Designing a nanobody against a Sphingomonadales flagellin

The target is a flagellin from Sphingomonadales, or possibly a single domain of it, and the binder is a nanobody (VHH).

Target sequence: MLSSTDPHDAYHRVEFDARVKSASPAELVHICYDQLILSLSTALLAEQRQDSRLKSRSITRALTALMALQLGIDREHAMADLLSDFYGAAQRSILASSVKFDRECLIRIRDDFMELRAAFQL

Starting nanobody: QVQLQESGGGLVQAGGSLRLSCVASGRGFRLVTAVWFRQAPGKERKFVAAIILGATKYAESVKGRFTISRDNAKNTVHLQMNSLKPEDTAVYYCHSYDAIQLEDYWGKGTQVTVSS

In silico complex, binder last:
Amino acid sequence: MLSSTDPHDAYHRVEFDARVKSASPAELVHICYDQLILSLSTALLAEQRQDSRLKSRSITRALTALMALQLGIDREHAMADLLSDFYGAAQRSILASSVKFDRECLIRIRDDFMELRAAFQL
Amino acid sequence: QVQLQESGGGLVQAGGSLRLSCVASGRGFRLVTAVWFRQAPGKERKFVAAIILGATKYAESVKGRFTISRDNAKNTVHLQMNSLKPEDTAVYYCHSYDAIQLEDYWGKGTQVTVSS
């Protein structure tokens, strides 16, 4: 059905509504941005409330969304390397925060992705 | 709709400097990702520099000489070109990529000529 290299297959690993399977590539990217931002916000709230299960699950969801974004990059695009580096830096920082929680780092990452999402409203 | 306009090109002697600008227009469009390309006559278009928010990347041939930057207030991306060499002679194109809508935008280009 779907292959592991298919953008739809990659995005299937995040917790989205049932329509994800029929979404266009751009819709899938938008969903992943939304999920990443939501997951980081939820992780920050969970840490504040000392809810370690929600925190861990939210960090995992954020990493999954970023992995989907990485896999969806058009490798032929001139921006591919920079975009891959940008997503990769966020992945490494979020992963490090799963070991030693870094509130300010997660806020910075969330704010960056919020800025990108807002900038592309045409 | 969305338009990119380059400016700042011209004729300059080797060792000189130029500052290119790329201004985006179009309701709601923010120039947060950009790539500068250049194309010499009869050659393929080549990557020069890119920016996404504050993150940058440069072609090896321009590292240390060129700086890409963003002026968010003016919806503008700049390419500061120092220590110019004759091999930098080309038409320089501004490109922006909407990584969410998966859309590409191109300017018309600006000529840079570096004389010996």
């Amino acid at each position: 059905m779907l292959s592991s290299t298919d953008p739809h297959d990659a995005y299937h690993r995040v917790e989205f509504d049932a329509r994800v399977k029929s979404a266009s590539p751009a819709e899938l990217v938008h969903i992943c941005y939304d999920q990443l931002i939501l997951s980081l916000s939820t992780a920050l709230l969970a840490e504040q409330r000392q809810d370690s299960r929600l925190k861990s699950r939210s960090i995992t969801r954020a990493l999954t969304a970023l992995m989907a974004l990485q896999l969806g990059i058009d490798r032929e695009h001139a921006m591919a390397d920079l975009l891959s580096d940008f997503y990769g830096a966020a992945q490494r920082s979020i992963l490090a925060s799963s070991v030693k929680f870094d509130r300010e780092c997660l806020i910075r990452i969330r704010d960056d992705f919020m800025e990108l999402r807002a900038a592309f409203q045409l | 709709q969305v338009q990119l306009q380059e400016s700042g090109g011209g004729l300059v002697q080797a060792g000189g400097s130029l500052r290119l600008s790329c201004v985006a227009s179009g309701r709601g469009f923010r120039l947060v990702t950009a790539v500068w390309f250049r194309q010499a006559p009869g050659k393929e278009r080549k990557f020069v520099a890119a920016i996404i928010l504050g993150a940058t990347k440069y072609a090896e041939s321009v590292k240390g000489r060129f700086t890409i930057s963003r002026d968010n207030a003016k919806n503008t991306v700049h390419l500061q070109m120092n220590s110019l060499k004759p091999e930098d002679t080309a038409v320089y194109y501004c490109h922006s990529y909407d990584a969410i809508q998966l859309e590409d935008y191109w300017g018309k280009g600006t000529q840079v000529t570096v004389s010996s």

The site is mostly helical. It draws on three stretches of the target: P25 to Y33, H77 to A89, and D112 to the terminal L122. Nonpolar residues such as M79, L82, L83, F86, L116 and F120 lie among the acidic D81, D85, D112 and E115. Numbering runs sequentially along each chain and follows no antibody scheme.

All structures here are models, and every binding outcome is a prediction drawn from them, with nothing measured. Each mutant carries one swap in the nanobody and is compared with the running best, which at first is the starting design.

1. Q101->K, in CDR3, makes no real difference to the calculation, and the starting design remains the running best. The glutamine only grazes the target's A26, H30 and F120, and the lysine is just as distant from A26, F120 and L122. Binder I52 loses contact with target M79 at no evident cost. Position 101 seems too peripheral for the added charge to matter.

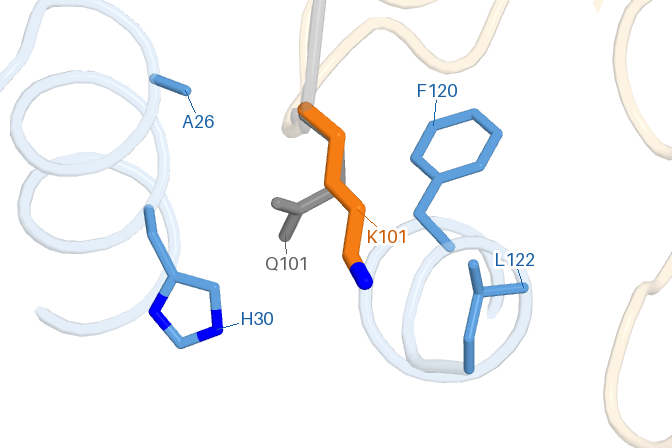
Q101->K near target A26, H30, F120 and L122, with the old side chain in gray, the new one in orange and target residues in blue. Each close-up shows one of several predicted models, with close polar atoms joined by dashes; some don't hold up in repeat predictions, and the text doesn't count them.

2. L53->Y, in CDR2, is strongly disfavored by the calculation. The leucine rests against the target's F86, D112, E115 and L116, bridging two helical stretches. With tyrosine the model finds no reliable binding arrangement, so there are no new contacts to read. A large, rigid ring may simply not fit here.

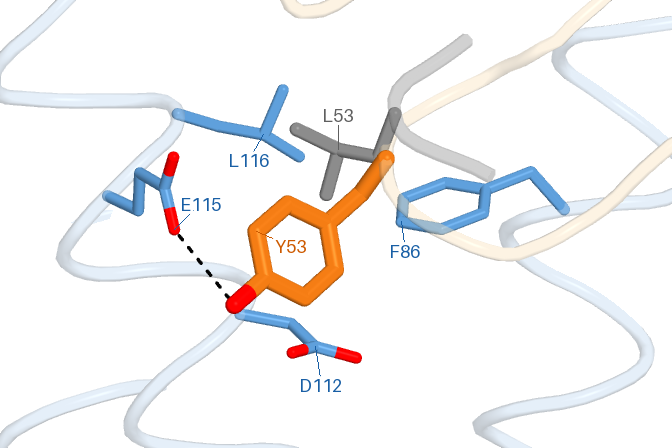
L53->Y with target F86, D112, E115 and L116.

3. The calculation disfavors Y105->K, in CDR3. The tyrosine just brushes target L122, and the lysine makes no consistent contact with the target. So small a loss hardly explains the result, and the ring may instead help support the nanobody's own loop.

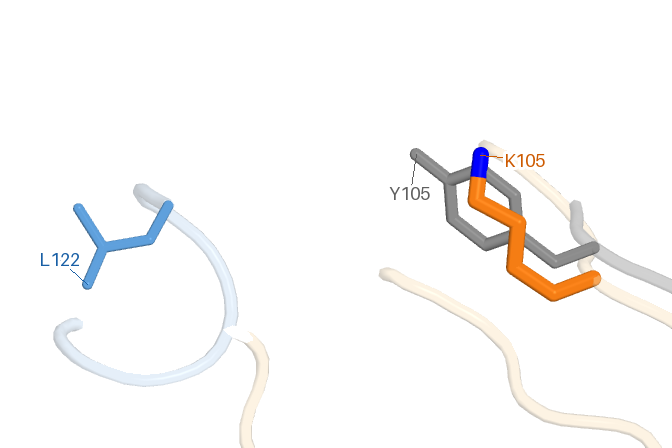
Y105->K beside target L122.

4. L53->H is heavily disfavored. The histidine hydrogen-bonds to target D112 and E115 but gives up the leucine's packing on F86 and L116. Elsewhere, binder V32 trades target F120 for E115, and binder K57 reaches target L82. New hydrogen bonds do not guarantee a better design: here they apparently fail to make up for a ring that leaves the nonpolar contacts unmade.

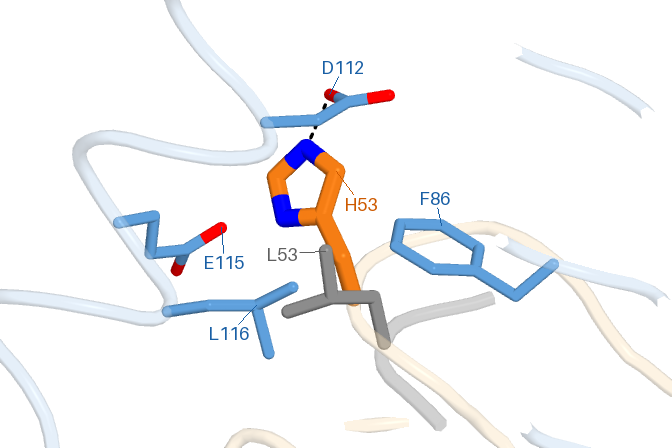
L53->H with target F86, D112, E115 and L116.

5. D98->E, in CDR3, is disfavored by the calculation. Both acids lie against target F120, and binder T33 gains a contact with that ring too. The contacts do not explain the setback, though the extra methylene may place the charge awkwardly.

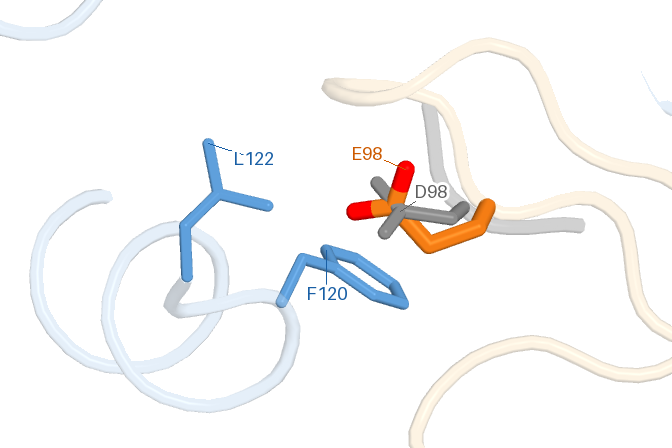
D98->E near target F120 and L122.

6. The calculation favors I52->L, in CDR2, and this mutant becomes the running best. Both isomers pack on the target's M79, L82, L83 and F86. The leucine lets go of L116, while binder K57 gains target L82. Since the contacts change so little, the likely cause is shape: leucine branches one carbon farther from the backbone and may settle more comfortably into this hydrophobic patch.

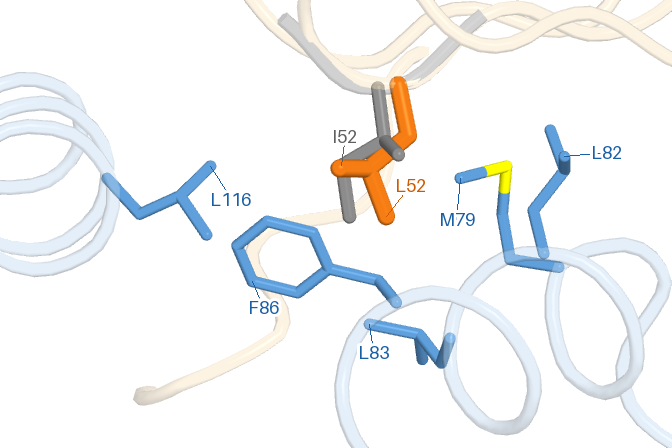
I52->L against target M79, L82, L83, F86 and L116.

7. With L53->K the calculation has no preference, so leucine stays. The lysine keeps the contact with target F86, loses L116, and forms salt bridges with D112 and E115. Binder V32 loses target F120, as it does in the histidine mutant, so that loss alone is unlikely to explain the histidine's penalty. Lysine plausibly copes where the rings do not because its flexible carbon chain can lie on F86 while its charged tip reaches the acids.

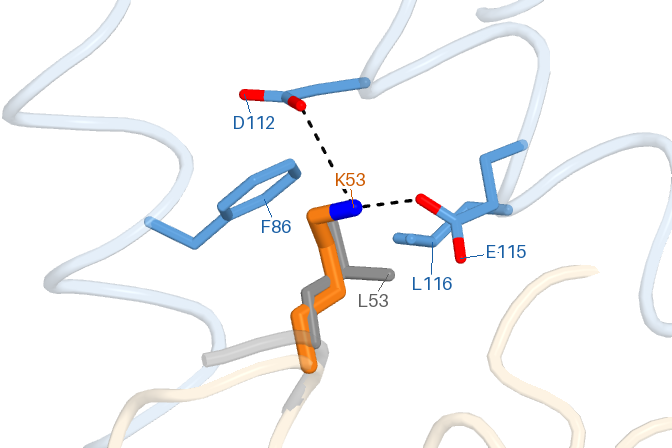
L53->K with target F86, D112, E115 and L116.

8. D104->Y, in CDR3, is disfavored. The aspartate hydrogen-bonds to target H77, whereas the tyrosine finds no lasting partner. Binder H95 takes up a hydrogen bond to H77, but binder V32, K57 and Y97 lose their packing on target L116, L82 and L83, respectively. Replacing the small polar anchor seems to unsettle the interface well beyond this position.

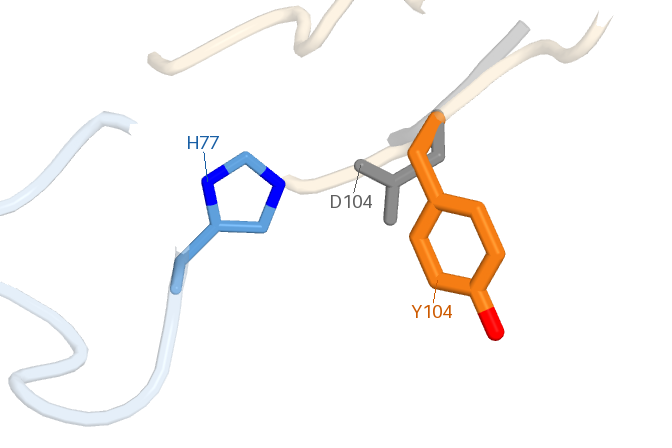
D104->Y beside target H77.

9. A55->R, in CDR2, is favored by the calculation and joins L52 in the running best. The alanine scarcely reaches target L82, while the arginine lies across both L82 and F86. No salt bridge from it appears, so the benefit probably comes from a longer side chain covering more of the nonpolar surface.

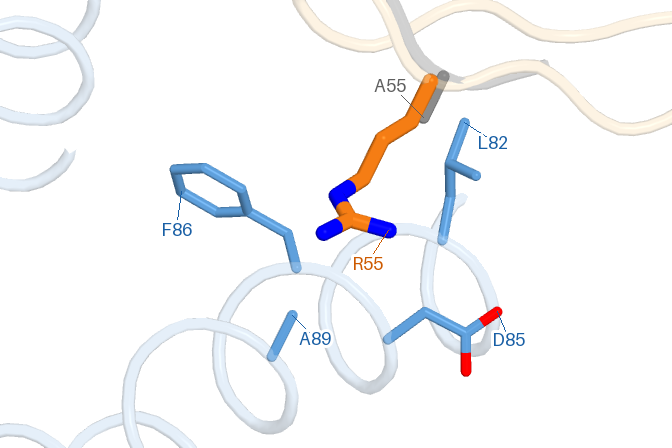
A55->R near target L82, D85, F86 and A89.

10. The calculation is indifferent to K57->R, in CDR2, and lysine is kept. In the running best, the lysine packs on target D81 and forms a salt bridge with it. The arginine touches D81 and L82 and moves the salt bridge to D85. With acids one helical turn apart, either base can find a partner, which may make the exchange an even one.

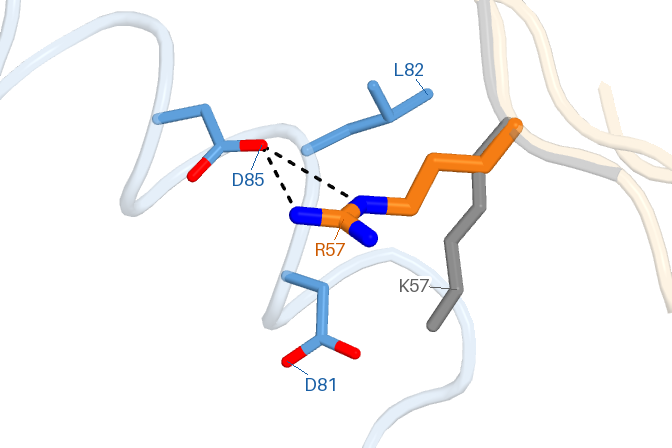
K57->R with target D81, L82 and D85.

11. R55->W is neither favored nor disfavored, and arginine stays. The tryptophan preserves the packing on target L82 and F86 and extends it to D85 and A89. There is evidently room for a large ring here, but the wider footprint brings no predicted gain in binding.

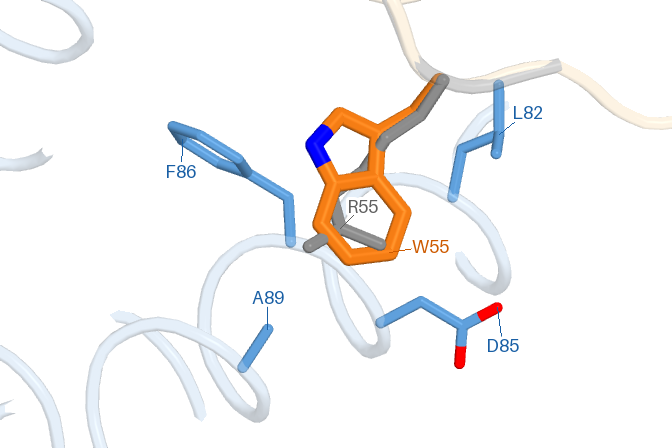
R55->W over target L82, D85, F86 and A89.

12. R55->L also comes out level, leaving the running best unchanged. Leucine covers target L82 and F86 just as arginine does. Charged, aromatic and aliphatic side chains thus fare alike at position 55, which suggests that reaching those target residues matters more than carrying a charge.

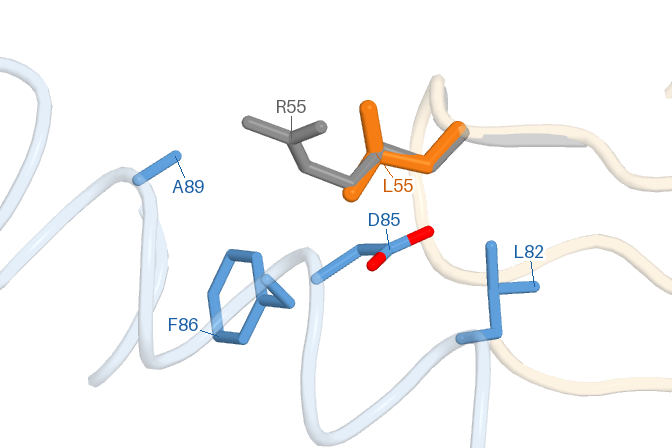
R55->L over target L82, D85, F86 and A89.

13. A99->P, in CDR3, is favored by the calculation, so the running best now carries L52, R55 and P99. The alanine packs on target L83, and the proline spans L83 and F120. Binder I100 gives up F120, while binder V35 gains target A78. The proline ring probably fills the space between these hydrophobic residues better, and it may also stiffen the loop in a useful shape.

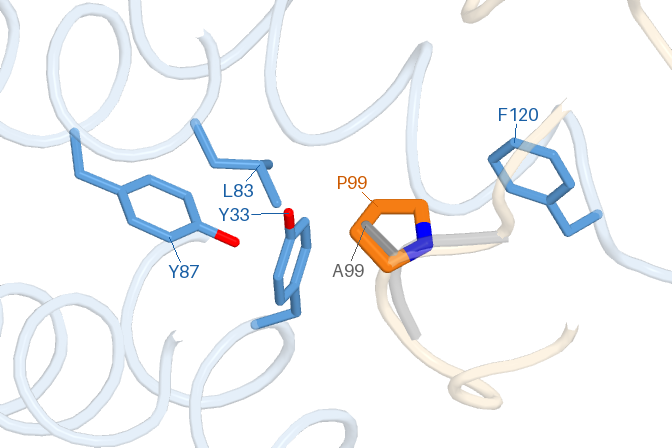
A99->P among target Y33, L83, Y87 and F120.

14. The calculation disfavors S96->D, in CDR3. The serine lightly touches target F120, and the aspartate holds no stable contact. Binder V2 and F29 both lose target L122, while binder I100 leaves target R117 and picks up L122. A charge close to the F120 ring may disturb how the end of the target chain sits against the nanobody.

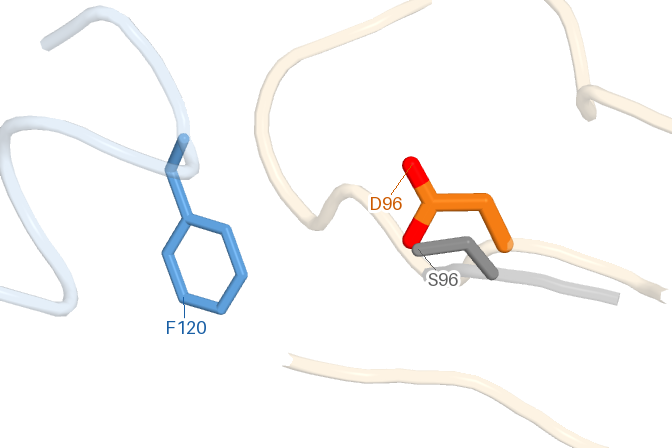
S96->D beside target F120.

15. I100->L, in CDR3, leaves the prediction essentially unchanged and is not carried forward. Either residue packs on the target's V29, H30, Y33 and R117. This spot appears to accept both branching patterns, so the benefit of the same swap at position 52 is no general rule.

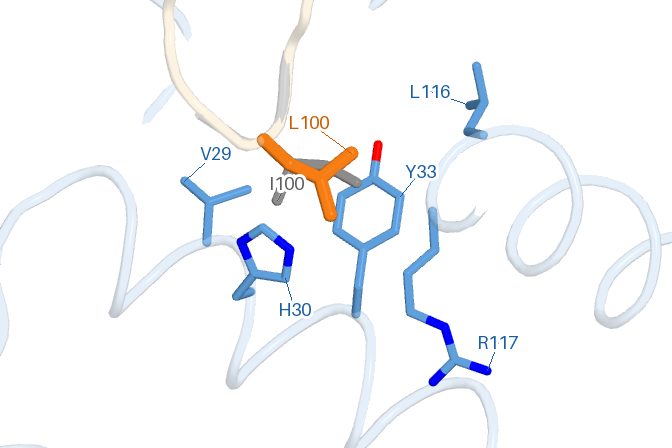
I100->L among target V29, H30, Y33, L116 and R117.

16. D98->N is neutral in the calculation, and aspartate remains. The asparagine keeps the packing on target F120, and binder G28 gains a backbone-to-backbone hydrogen bond with target Q121. Set beside the disfavored glutamate, this suggests that side-chain length matters more than charge at position 98.

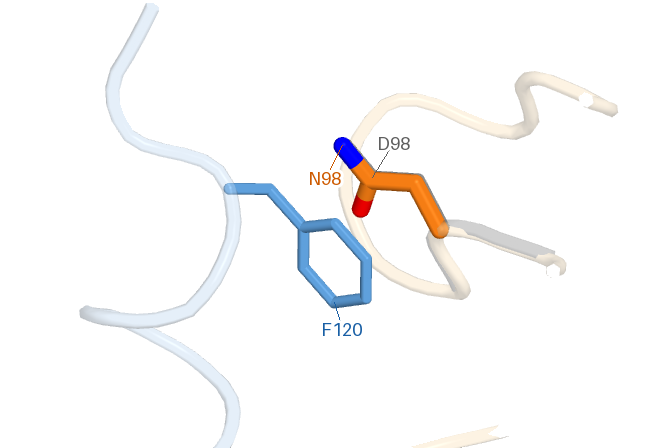
D98->N against target F120.

17. D104->Y, now made with R55 and P99 in place, is again disfavored. This time the tyrosine packs on target H77 and hydrogen-bonds to target D74, and binder H95 once more bonds to H77. Common to both tyrosine mutants is the loss of the aspartate's own hydrogen bond to H77, which the substitute contacts apparently cannot replace.

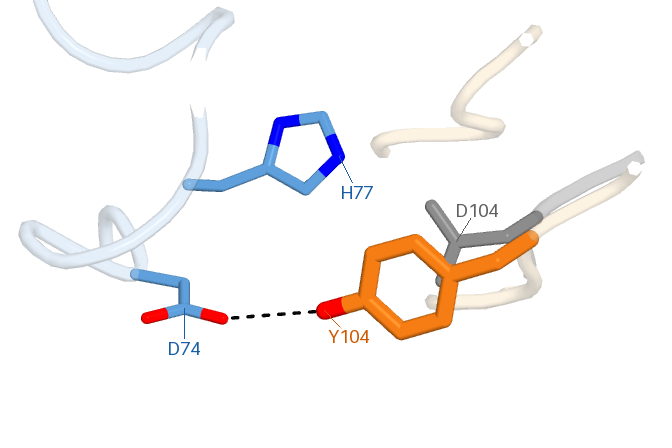
D104->Y with target D74 and H77.

18. G28->K, in CDR1, shifts the calculation neither way, so glycine is retained. The glycine skims the target from A118 to L122. The lysine packs on Q121 and forms a backbone-to-backbone hydrogen bond with it. That bond also appears in the neutral D98->N mutant, so a hold on this loop at the target's end may be worth little.

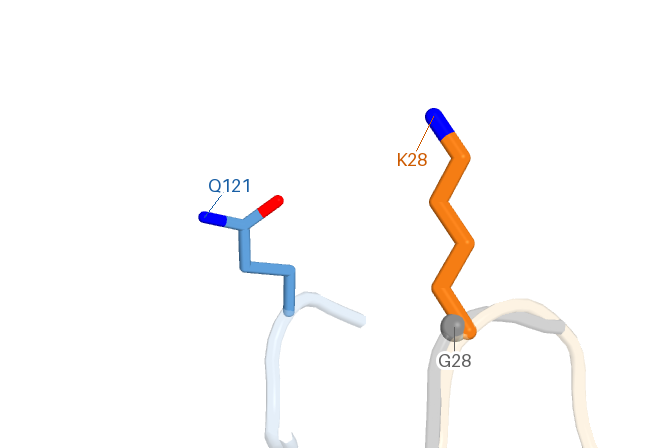
G28->K beside target Q121.

19. L52->I is disfavored by the calculation, and leucine stays. The isoleucine touches the same target residues, M79, L82, L83 and F86, but binder V35 loses target A78 and binder Y97 loses target L83. Binder R55 also comes close to the like-charged target R92. The reversal supports the inference that leucine's shape lets its neighbors seat better.

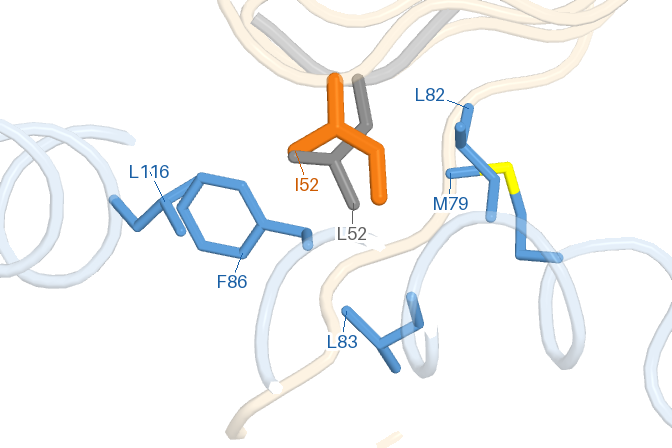
L52->I against target M79, L82, L83, F86 and L116.

The best design overall is mutant 13, which combines I52->L, A55->R and A99->P. The calculation strongly favors it over the starting nanobody, and its interface is modeled with confidence.

Final nanobody: QVQLQESGGGLVQAGGSLRLSCVASGRGFRLVTAVWFRQAPGKERKFVAAILLGRTKYAESVKGRFTISRDNAKNTVHLQMNSLKPEDTAVYYCHSYDPIQLEDYWGKGTQVTVSS

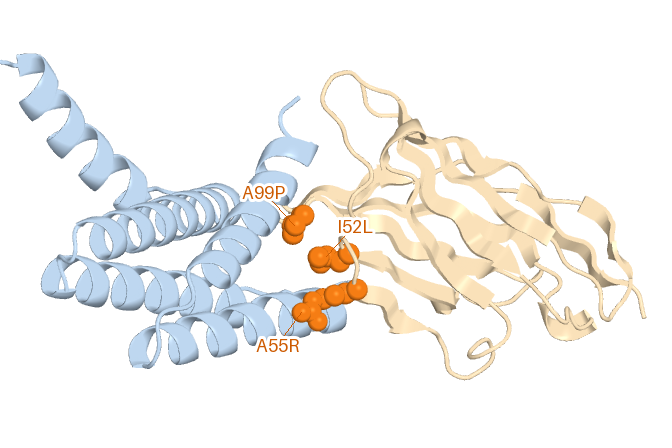
The whole final complex, with the target in pale blue, the binder in pale orange and the side chains that differ from the start as orange spheres.

For this target, the predictions favor well-fitted cover of the hydrophobic surface formed by M79, L82, L83, F86 and F120. On the binder, that means leucine over isoleucine at 52, proline over alanine at 99, and a side chain at 55 long enough to reach target L82 and F86, whether arginine, leucine or tryptophan. Position 53 needs a flexible carbon chain against target F86, which leucine or lysine supplies. Position 100 takes either isoleucine or leucine against target V29, H30, Y33 and R117.

Around this core, the predictions favor keeping binder D104 for its hydrogen bond to target H77 and a short side chain, aspartate or asparagine, at 98. Lysine and arginine serve equally at 57, near target D81 and D85. The final model also retains the salt bridge from binder R70 to target E115 and the backbone hydrogen bond from binder R30 to target A119, though no mutant tests either.

The swaps to avoid, by these predictions, are above all tyrosine or histidine at binder position 53, followed by aspartate at 96, glutamate at 98, tyrosine at 104 and lysine at 105. Extra polar contacts at the rim bring no computed benefit by themselves, and the favored swaps all concern how side chains fit the target's nonpolar surface.